Antibody Variants Against KhpA: What Each Mutation Does at the Interface

Target, the RNA-binding protein KhpA from Clostridia (possibly one domain of it): MEQLLLDIAKALVDYPDQVSVSSRMSEDGGMMVLELSVAPEDMGKVIGRNGKIARALRSVIKAASIHNSLRCTLEII

Starting antibody, heavy then light, each chain numbered sequentially: VH: EVQLVESGGGLVQPGGSLRLSCAASGFTDDFSDAHWVRQAPGKGLEWVAGIDLDVDETYYADSVKGRFTISADTSKNTAYLQMNSLRAEDTAVYYCARDGDISYGQFGYWGQGTLVTVSS VL: DIQMTQSPSSLSASVGDRVTITCRASQDIRHWFAWYQQKPGKAPKLLISWAVVLQSGVPSRFSGSGSGTDFTLTISSLQPEDFATYYCQQVRDLPTTFGQGTKVEIK

Co-folded model of the target and the binder:
């Protein structure tokens, strides 16, 4: 999951060397939270107008996580 | 030319109501967000309400929650603020604002403002 | 709510001076932060997004820096048209909140 998100984010941004993905478990332990960090100049490229890109990324992560039996969500930090 | 134009401000007594409008024109993208930000005379800026039309959600500052209602008519590219149970502390210039092109929550587009005065 | 504290509340400077305005957030907001300029009788204008990204049409004498809780707006060579009030904003949490403003007066 981290590598998939990393690859997509690097394709969207002007500064791919500054893209990083980490993961943590939610407080209740039921959800993996993927944390995406990009250069400030690229925040708009991963969030998009009115959050449209961010929602698309969350949908892709949700669809891909079905095979892992673990719920995943995305935070852009 | 991109524009946001507010209307509907005026003088109203405490406990009264007003409805503000914000007409958007010249934008090439969908009308999917609007915000109201107010500024009391000689004071700073206070965000009061926002609407996200992509997910049909509305958001309010605690100071107006239960009294103000934000809405929109996408066929008219117009947002509204229904203000009920008005108080003297609601006296302000009310700005309509929208997110900048790549600046989520950071307002790149503003109207001229409309003055609301709540006074006996 | 996240409180934003600007300093100074006002300042006077001469044309050509380097001017620095600071803003502190009550919590870590990373770089979810903006600067605005407002001239009397006008709506605010977005100057800097994501703490450091200069908006289109904004003169290059304006720059932003900082992340986390401490942020700085710098005007490298103050011009007469820079007489205005400047506001910071956090956008990490709703309600989005603004600083109280810094009024810049030209001597």
């Amino acid at each position: 999951m981290e590598q998939l998100l990393l690859d997509i984010a690097k394709a969207l941004v002007d500064y791919p060397d500054q893209v990083s993905v980490s993961s943590r478990m939610s407080e209740d332990g039921g959800m993996m939270v993927l944390e995406l960090s990009v250069a400030p100049e690229d925040m708009g490229k991963v969030i998009g107008r009115n959050g449209k890109i961010a929602r698309a990324l969350r949908s892709v992560i949700k669809a891909a996580s079905i095979h892992n039996s673990l719920r995943c969500t995305l935070e852009i930090i | 030319e991109v524009q946001l134009v507010e209307s509907g401000g005026g003088l109203v007594q405490p406990g009264g109501s007003l409805r503000l409008s914000c007409a958007a024109s010249g934008f090439t993208d969908d009308f999917s967000d609007a915000h109201w930000v107010r500024q009391a005379p000689g004071k700073g800026l206070e965000w009061v309400a926002g609407i996200d039309l992509d997910v049909d959600e509305t958001y309010y500052a605690d100071s107006v929650k239960g009294r103000f209602t934000i809405s929109a008519d996408t066929s008219k590219n117009t947002a509204y603020l229904q203000m009920n149970s008005l108080r003297a502390e609601d006296t302000a210039v009310y700005y309509c604002a929208r997110d900048g092109d790549i600046s989520y929550g950071q307002f790149g587009y503003w109207g001229q403002g409309t003055l609301v005065t709540v006074s006996s | 709510d996240i409180q934003m504290t600007q300093s100074p509340s006002s300042l006077s400077a001469s044309v050509g001076d380097r001017v620095t305005i600071t803003c502190r957030a009550s919590q870590d907001i990373r770089h979810w932060f903006a600067w605005y300029q407002q001239k009397p009788g006008k709506a605010p204008k977005l100057l800097i997004s994501w703490a450091v990204v200069l908006q289109s049409g904004v003169p290059s004498r304006f720059s932003g820096s900082g992340s986390g809780t401490d942020f700085t707006l710098t005007i490298s060579s103050l011009q007469p048209e820079d007489f205005a009030t400047y506001y910071c904003q956090q956008v990490r949490d709703l309600p989005t909140t603004f600083g109280q403003g810094t009024k810049v007066e030209i001597k």

Every structure and binding outcome below is computed rather than measured, so experiments could disagree.

1. Light W32V is a mutation in CDR-L1, made on the starting design, which serves as the first template. The predicted binding outlook is strongly negative, and the template stays as it is. In the template, light W32 lays its large aromatic ring against target M43 and I47, on the helical part of the site. With V32 the model no longer settles on a trustworthy bound arrangement, so there are no new contacts to read. A likely reason is size: valine is also greasy, but it is much too small to cover the same surface.

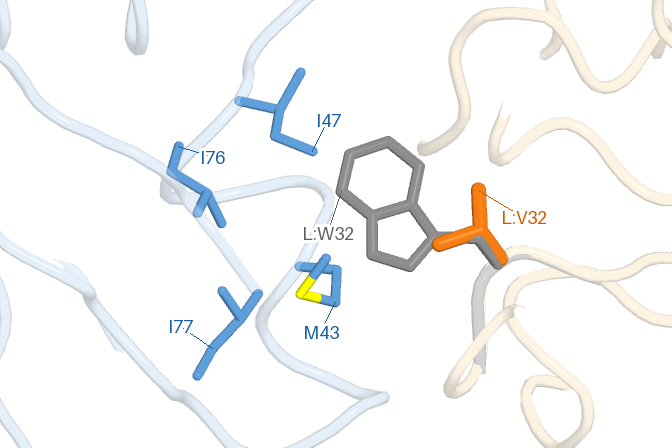
Close-up of light W32V laid onto the earlier design's pose, with the old side chain in gray, the new one in orange and target residues M43, I47, I76 and I77 in blue. Here and below, any dashes link polar atoms that lie close in one sampled model; the description keeps to bonds found in a majority of the models.

2. Light V53I adds a single carbon to a side chain in CDR-L2. For this variant, predicted affinity relative to the template falls a long way, and the template is kept. Light V53 normally rests against target P40 and E41. After the mutation, the modelled complex cannot be placed with confidence. Isoleucine is so similar to valine in character that the contacts do not explain a drop this large.

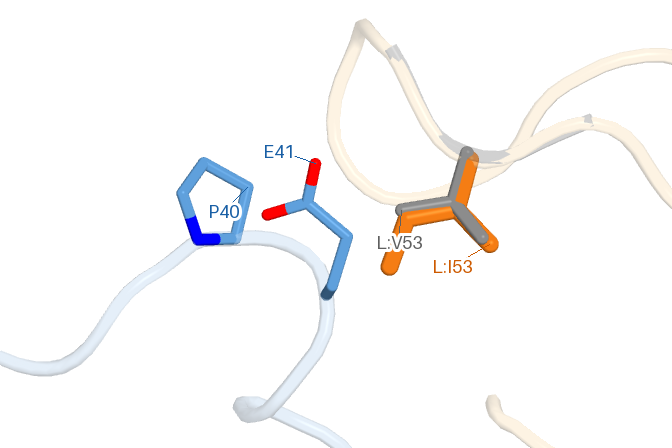
Close-up of light V53I laid onto the earlier design's pose, with target residues P40 and E41.

3. Heavy D52W replaces an acid in CDR-H2 with the largest aromatic side chain. Predicted binding is far lower than the template's, so the mutation is not carried forward. Heavy D52 hydrogen-bonds to target N50 and forms a salt bridge with target R55. For W52 the prediction offers no reliable placement, and so no replacement contacts. Tryptophan's bulk may be part of the problem, though without a dependable pose that remains a guess.

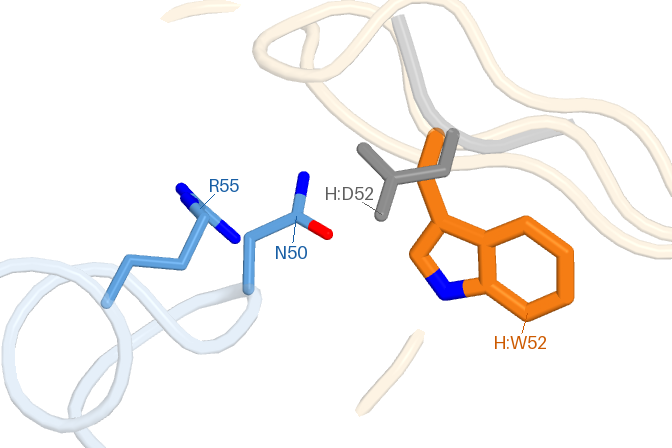
Close-up of heavy D52W, with target residues N50 and R55.

4. Heavy Y104R sits in CDR-H3. It is predicted to weaken binding, and the template does not change. Heavy Y104 packs its ring against target I47, N50 and G51. R104 still reaches I47 and N50 but loses G51, and its positive charge lies close to target R55, which is also positive. Elsewhere, heavy S32 gains a hydrogen bond to K52 and heavy D99 one to the backbone of N50, while heavy D54 loses its hydrogen bond to N50 and light W50 loses its packing on P40. A plausible reading is that giving up a neutral ring for a charge that R55 repels costs more than the new contacts return.

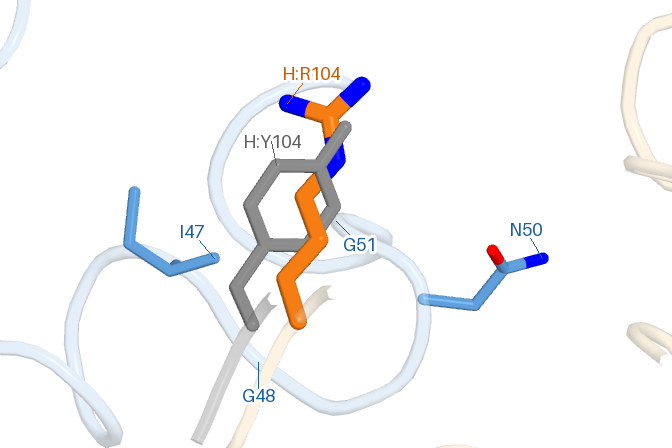
Close-up of heavy Y104R, with target residues I47, G48, N50 and G51.

5. Heavy D33T, heavy D99E, heavy G100D and light H31W arrive together, touching CDR-H1, CDR-H3 and CDR-L1. Swap them in and the antibody ends up, by prediction, a far weaker binder; the template stands. In the template, heavy D33 makes a salt bridge with target R49, heavy D99 and G100 each make a backbone hydrogen bond to that same arginine, and light H31 packs on target P40. None of the new side chains has a dependable predicted position. D33T does remove a negative charge facing R49, but with four mutations at once the loss cannot be assigned to any one of them.

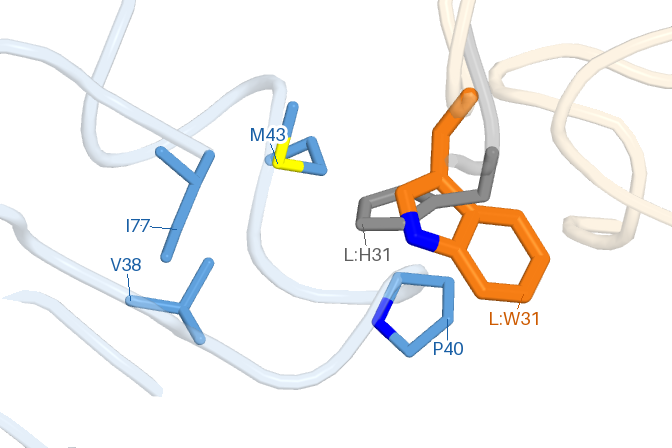
Close-up of light H31W, with target residues V38, P40, M43 and I77.

6. Heavy G100Q puts a side chain where CDR-H3 had none. The predicted binding outlook is strongly negative, and the mutation is dropped. Heavy G100 gives target R49 a backbone hydrogen bond; Q100 makes only marginal contact with it. Heavy D54 gains packing on target K52, while light H31 loses its hold on P40. The likely cause is that the loop passes close to R49 here and has little room for a longer residue.

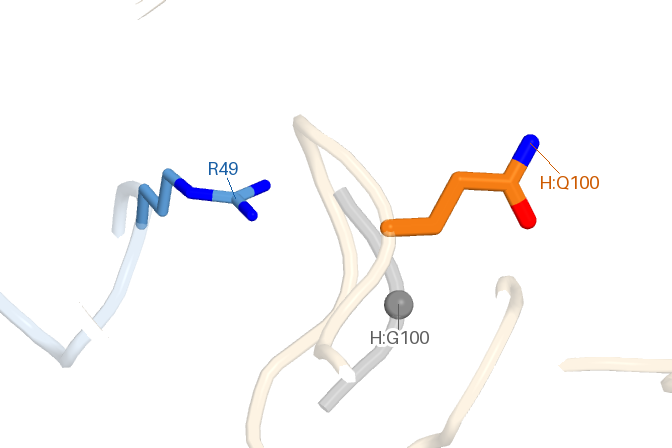
Close-up of heavy G100Q, with target residue R49.

7. Light V52F enlarges a small side chain in CDR-L2. Predicted affinity relative to the template falls sharply, and the template remains in place. Light V52 packs on target P40, but F52 holds no lasting contact with the target, and the whole modelled pose moves. Heavy D33 trades its salt bridge with R49 for one with R55, while heavy S32 and D52 lose their hydrogen bonds to N50. It seems likely that the phenyl ring is too big for the space valine occupied.

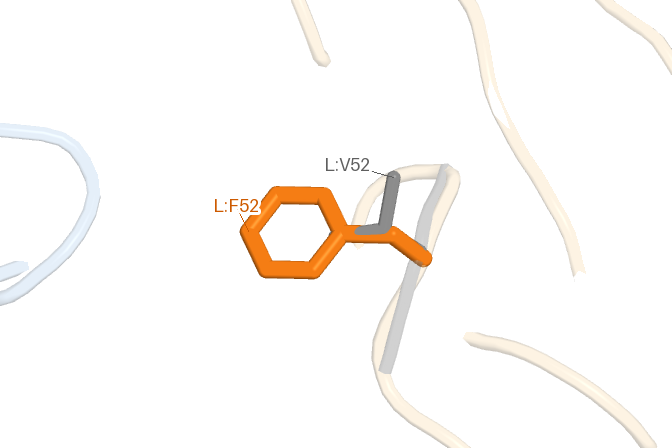
Close-up of light V52F, with the old binder laid onto the new pose and no target residue close enough to be drawn.

8. Heavy G100R returns to the CDR-H3 glycine with a long, positive side chain. Predicted binding is lower, and the template is unchanged. The backbone hydrogen bond to target R49 disappears, and R100 finds no stable partner on the target. Heavy S32 gains a hydrogen bond to N50 and heavy D33 packs there, but heavy D52 loses its own hydrogen bond to N50. As with Q100, added size is a reasonable suspect, and here a positive charge near R49 may add to the difficulty.

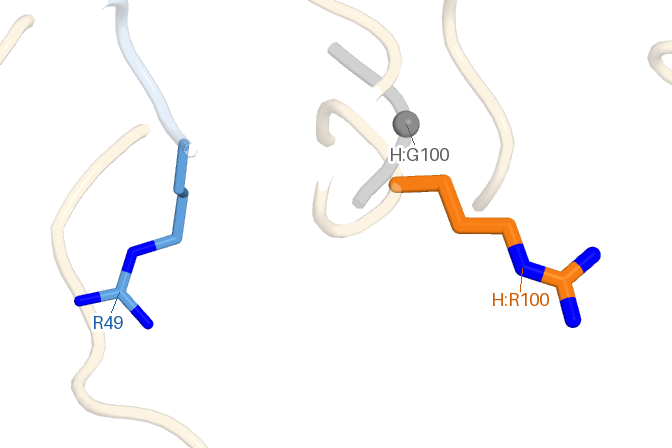
Close-up of heavy G100R, with target residue R49.

9. Heavy D29Q, heavy D33S, heavy V55Y and heavy Y104T change CDR-H1, CDR-H2 and CDR-H3 in one step. The combination is predicted to weaken binding severely, so the template is retained. Before the change, heavy D29 and D33 form salt bridges with target R49, heavy V55 packs on R55, and heavy Y104 covers I47, N50 and G51. Afterwards none of these positions can be placed with confidence. The set removes two acids facing R49 as well as the ring at 104, either of which could plausibly hurt, but the variant does not separate them.

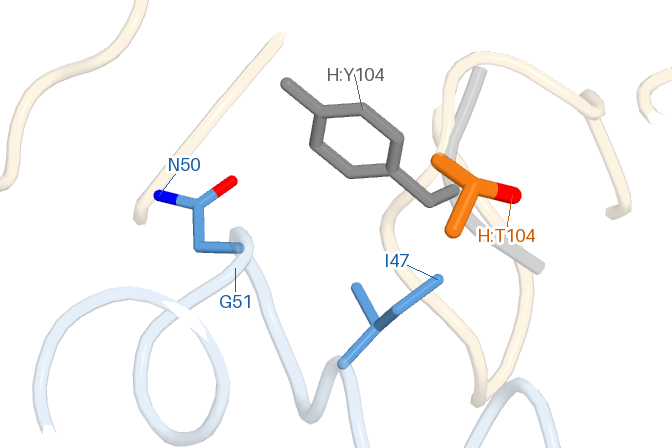
Close-up of heavy Y104T, with target residues I47, N50 and G51.

10. Heavy Y104S, heavy Y109E, light W32Y and light W50R span both chains. With all of them in place, the antibody becomes a far weaker binder in the prediction, and the template carries on unaltered. Heavy Y104 and light W32 and W50 supply aromatic packing across target P40, M43, I47, N50 and G51, whereas heavy Y109 has only a slight contact with R49. The new residues have no trustworthy placement. Shrinking or charging several aromatic contacts together probably strips away much of the packing, though no single mutation can be blamed.

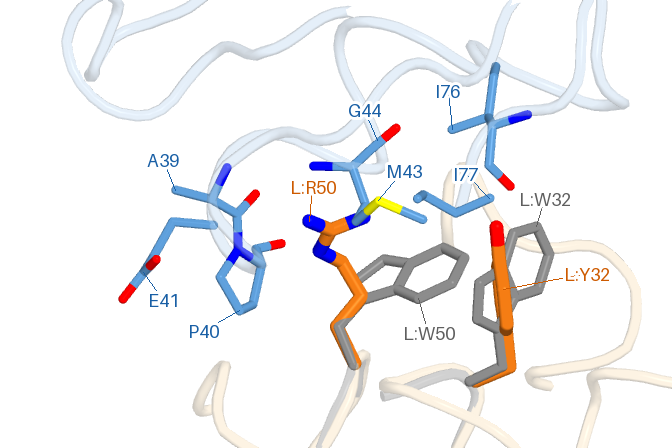
Close-up of light W32Y and light W50R laid onto the earlier design's pose, with target residues A39, P40, E41, M43, G44, I76 and I77.

11. Light V53R places a long cation in CDR-L2. The predicted binding outlook is negative, and the template holds. Light V53 packs on target P40 and E41. R53 instead hydrogen-bonds through its side chain to the backbone of E41, but it also lies near target K45, another positive residue. Light W50 shifts from P40 to G44, and heavy G100 loses its backbone hydrogen bond to R49. Repulsion from K45 may contribute; it cannot be the whole story at this position, since uncharged I53 fares badly too.

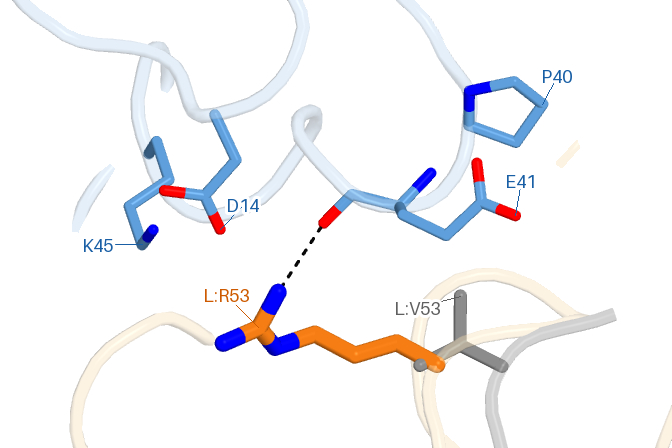
Close-up of light V53R, with target residues D14, P40, E41 and K45.

12. Heavy G100D tests an acid by itself at the CDR-H3 glycine. Predicted affinity falls relative to the template, which is kept. On charge alone, an aspartate near target R49 sounds attractive. In the model, however, D100 scarcely meets R49, and no salt bridge appears in place of glycine's backbone hydrogen bond. Polar, positive and negative replacements at 100 all do worse, so the shared feature, a side chain where glycine has none, is the likelier cause.

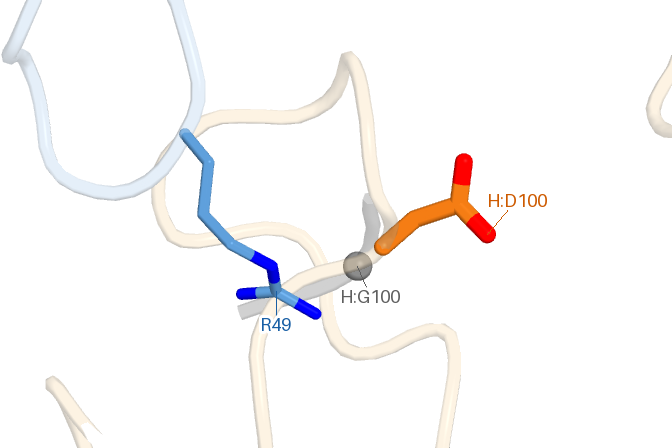
Close-up of heavy G100D, with target residue R49.

13. Heavy D52Y brings a different aromatic to the CDR-H2 position seen in trial 3. Predicted binding is steady, about level with the template, so the template stays. Y52 gives up the salt bridge with target R55 and packs on N50 instead. Around it, heavy S32 and D33 gain hydrogen bonds to N50, while heavy D54 loses its hydrogen bond to N50 and its salt bridge with R55. New contacts around N50 may offset the lost charge pairing. Tyrosine is smaller than tryptophan, which may be why it is tolerated here.

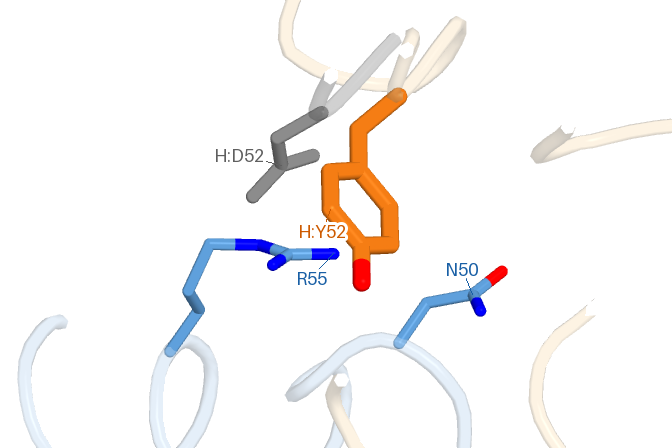
Close-up of heavy D52Y, with target residues N50 and R55.

14. Heavy D54T removes an acid from CDR-H2. It is predicted to weaken binding, and the mutation goes no further. Heavy D54 hydrogen-bonds to target N50 and forms salt bridges with K52 and R55. T54 packs on N50 and hydrogen-bonds to R55, but it has no charge to offer either cation. Heavy D52 also loses its contacts with N50 and R55, although heavy S32 gains a hydrogen bond to N50. Losing a negative charge between two positive residues is the probable cost.

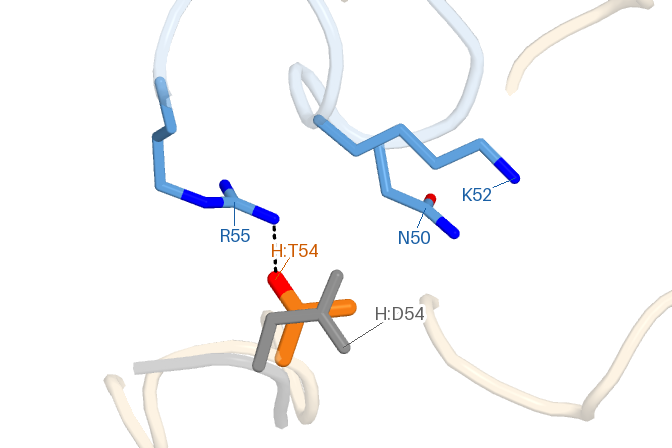
Close-up of heavy D54T, with target residues N50, K52 and R55.

15. Heavy S32D and D33N in CDR-H1 come with light R30Y and H31Y in CDR-L1. Swap in all four and the antibody is predicted to be a stronger binder, so this variant becomes the new template. D32 keeps serine's backbone hydrogen bond to target N50 and its packing there, and adds salt bridges with R49 and K52. N33 gives up the old salt bridge with R49 and packs on N50. Y30 still packs on I77 and Y31 on P40, while light W32 gains a side-chain hydrogen bond to the backbone of I76. Heavy D99 and G100 lose their backbone hydrogen bonds to R49. The new acid between two cations is a plausible contributor, but the mutations are not tested apart.

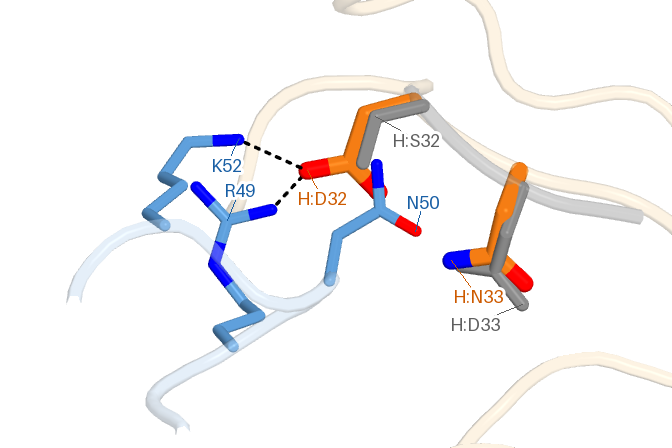
Close-up of heavy S32D and heavy D33N, with target residues R49, N50 and K52.

16. Light D93R reverses a charge in CDR-L3. The predicted binding outlook is positive, and the variant becomes the template. Light D93 has no stable contact with the target, whereas R93 forms a salt bridge with target E75, on a strand. Light W32 loses its hydrogen bond to the backbone of I76 in the process. Pairing a positive side chain with an acidic one, where an acid had sat before, is the likely source of the gain.

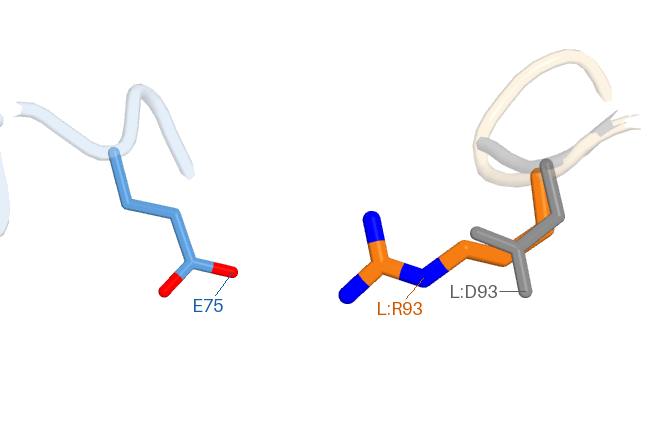
Close-up of light D93R, with target residue E75.

17. Light Y30F removes only a hydroxyl group from CDR-L1. Predicted affinity stays about level with the template, which is therefore not replaced. Both Y30 and F30 pack on target I77, and light W32 recovers its hydrogen bond to the backbone of I76. The hydroxyl seems to matter little, which suggests that the ring does most of the work at this position.

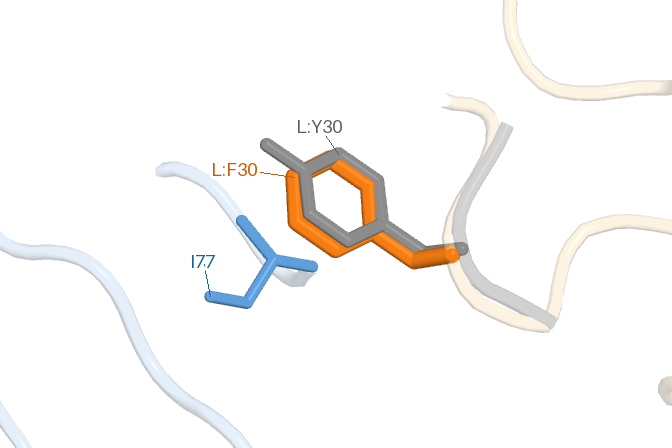
Close-up of light Y30F, with target residue I77.

18. Heavy I102Y exchanges an aliphatic side chain in CDR-H3 for an aromatic one. Predicted binding is higher, and the variant becomes the template. In the design it is built on, heavy I102 makes only glancing contact with target G44. Y102 packs against that glycine properly. The larger, flat ring probably covers the exposed helix surface better than isoleucine does.

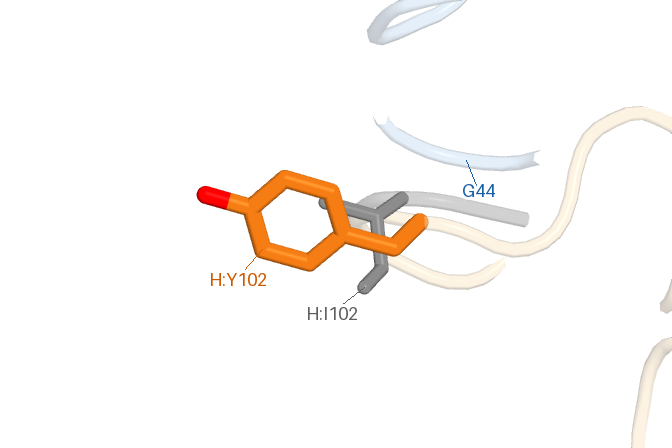
Close-up of heavy I102Y, with target residue G44.

The last variant is the best of the series, and is predicted to bind far better than the starting antibody. It carries heavy S32D, D33N and I102Y, with light R30Y, H31Y and D93R.

Best design, heavy then light: VH: EVQLVESGGGLVQPGGSLRLSCAASGFTDDFDNAHWVRQAPGKGLEWVAGIDLDVDETYYADSVKGRFTISADTSKNTAYLQMNSLRAEDTAVYYCARDGDYSYGQFGYWGQGTLVTVSS VL: DIQMTQSPSSLSASVGDRVTITCRASQDIYYWFAWYQQKPGKAPKLLISWAVVLQSGVPSRFSGSGSGTDFTLTISSLQPEDFATYYCQQVRRLPTTFGQGTKVEIK

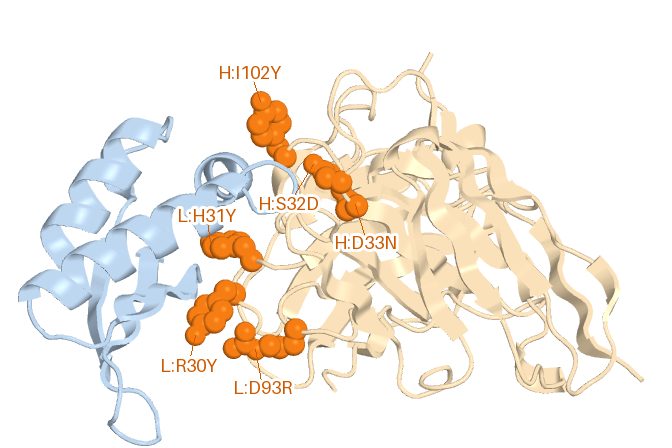
The whole final complex, with the target in pale blue, the binder in pale orange and the side chains that differ from the start as orange spheres.

What this target wants from a binder, as far as the predictions go, depends on the region.

Around target R49, K52 and R55, they favor acids on the heavy chain. D54 is the clearest case, since threonine alone does worse there. D29 and D32 form salt bridges in the best design, although D32 was only tested alongside other mutations. Position 52 is more flexible: tyrosine matches aspartate, but tryptophan does much worse. Extra positive charge is best avoided here, as Y104R suggests.

Around P40, M43, G44, I47 and I77, the predictions favor aromatic packing. Light W32 should stay large, because valine costs a great deal. Heavy Y104 loses out to arginine, and smaller residues there appear only in failing combinations. Heavy 102 prefers tyrosine to isoleucine, and light 30 accepts tyrosine or phenylalanine equally. Light W50 and Y31 also pack here in the best design, but neither position was tested alone.

Some positions call for restraint. Light V52 and V53 are best left as valine, since every replacement tested does worse. Heavy G100 is best left as glycine, though its replacements were judged only on the starting design, before its hydrogen bond to R49 was lost.

Near E75 the preference reverses, and positive charge helps. Light R93 gains a salt bridge there, and light R92 makes one too in the best design. The general lesson is to match charge locally: acids toward the arginines and lysine, arginine toward the glutamate, and rings over the greasy surface between them.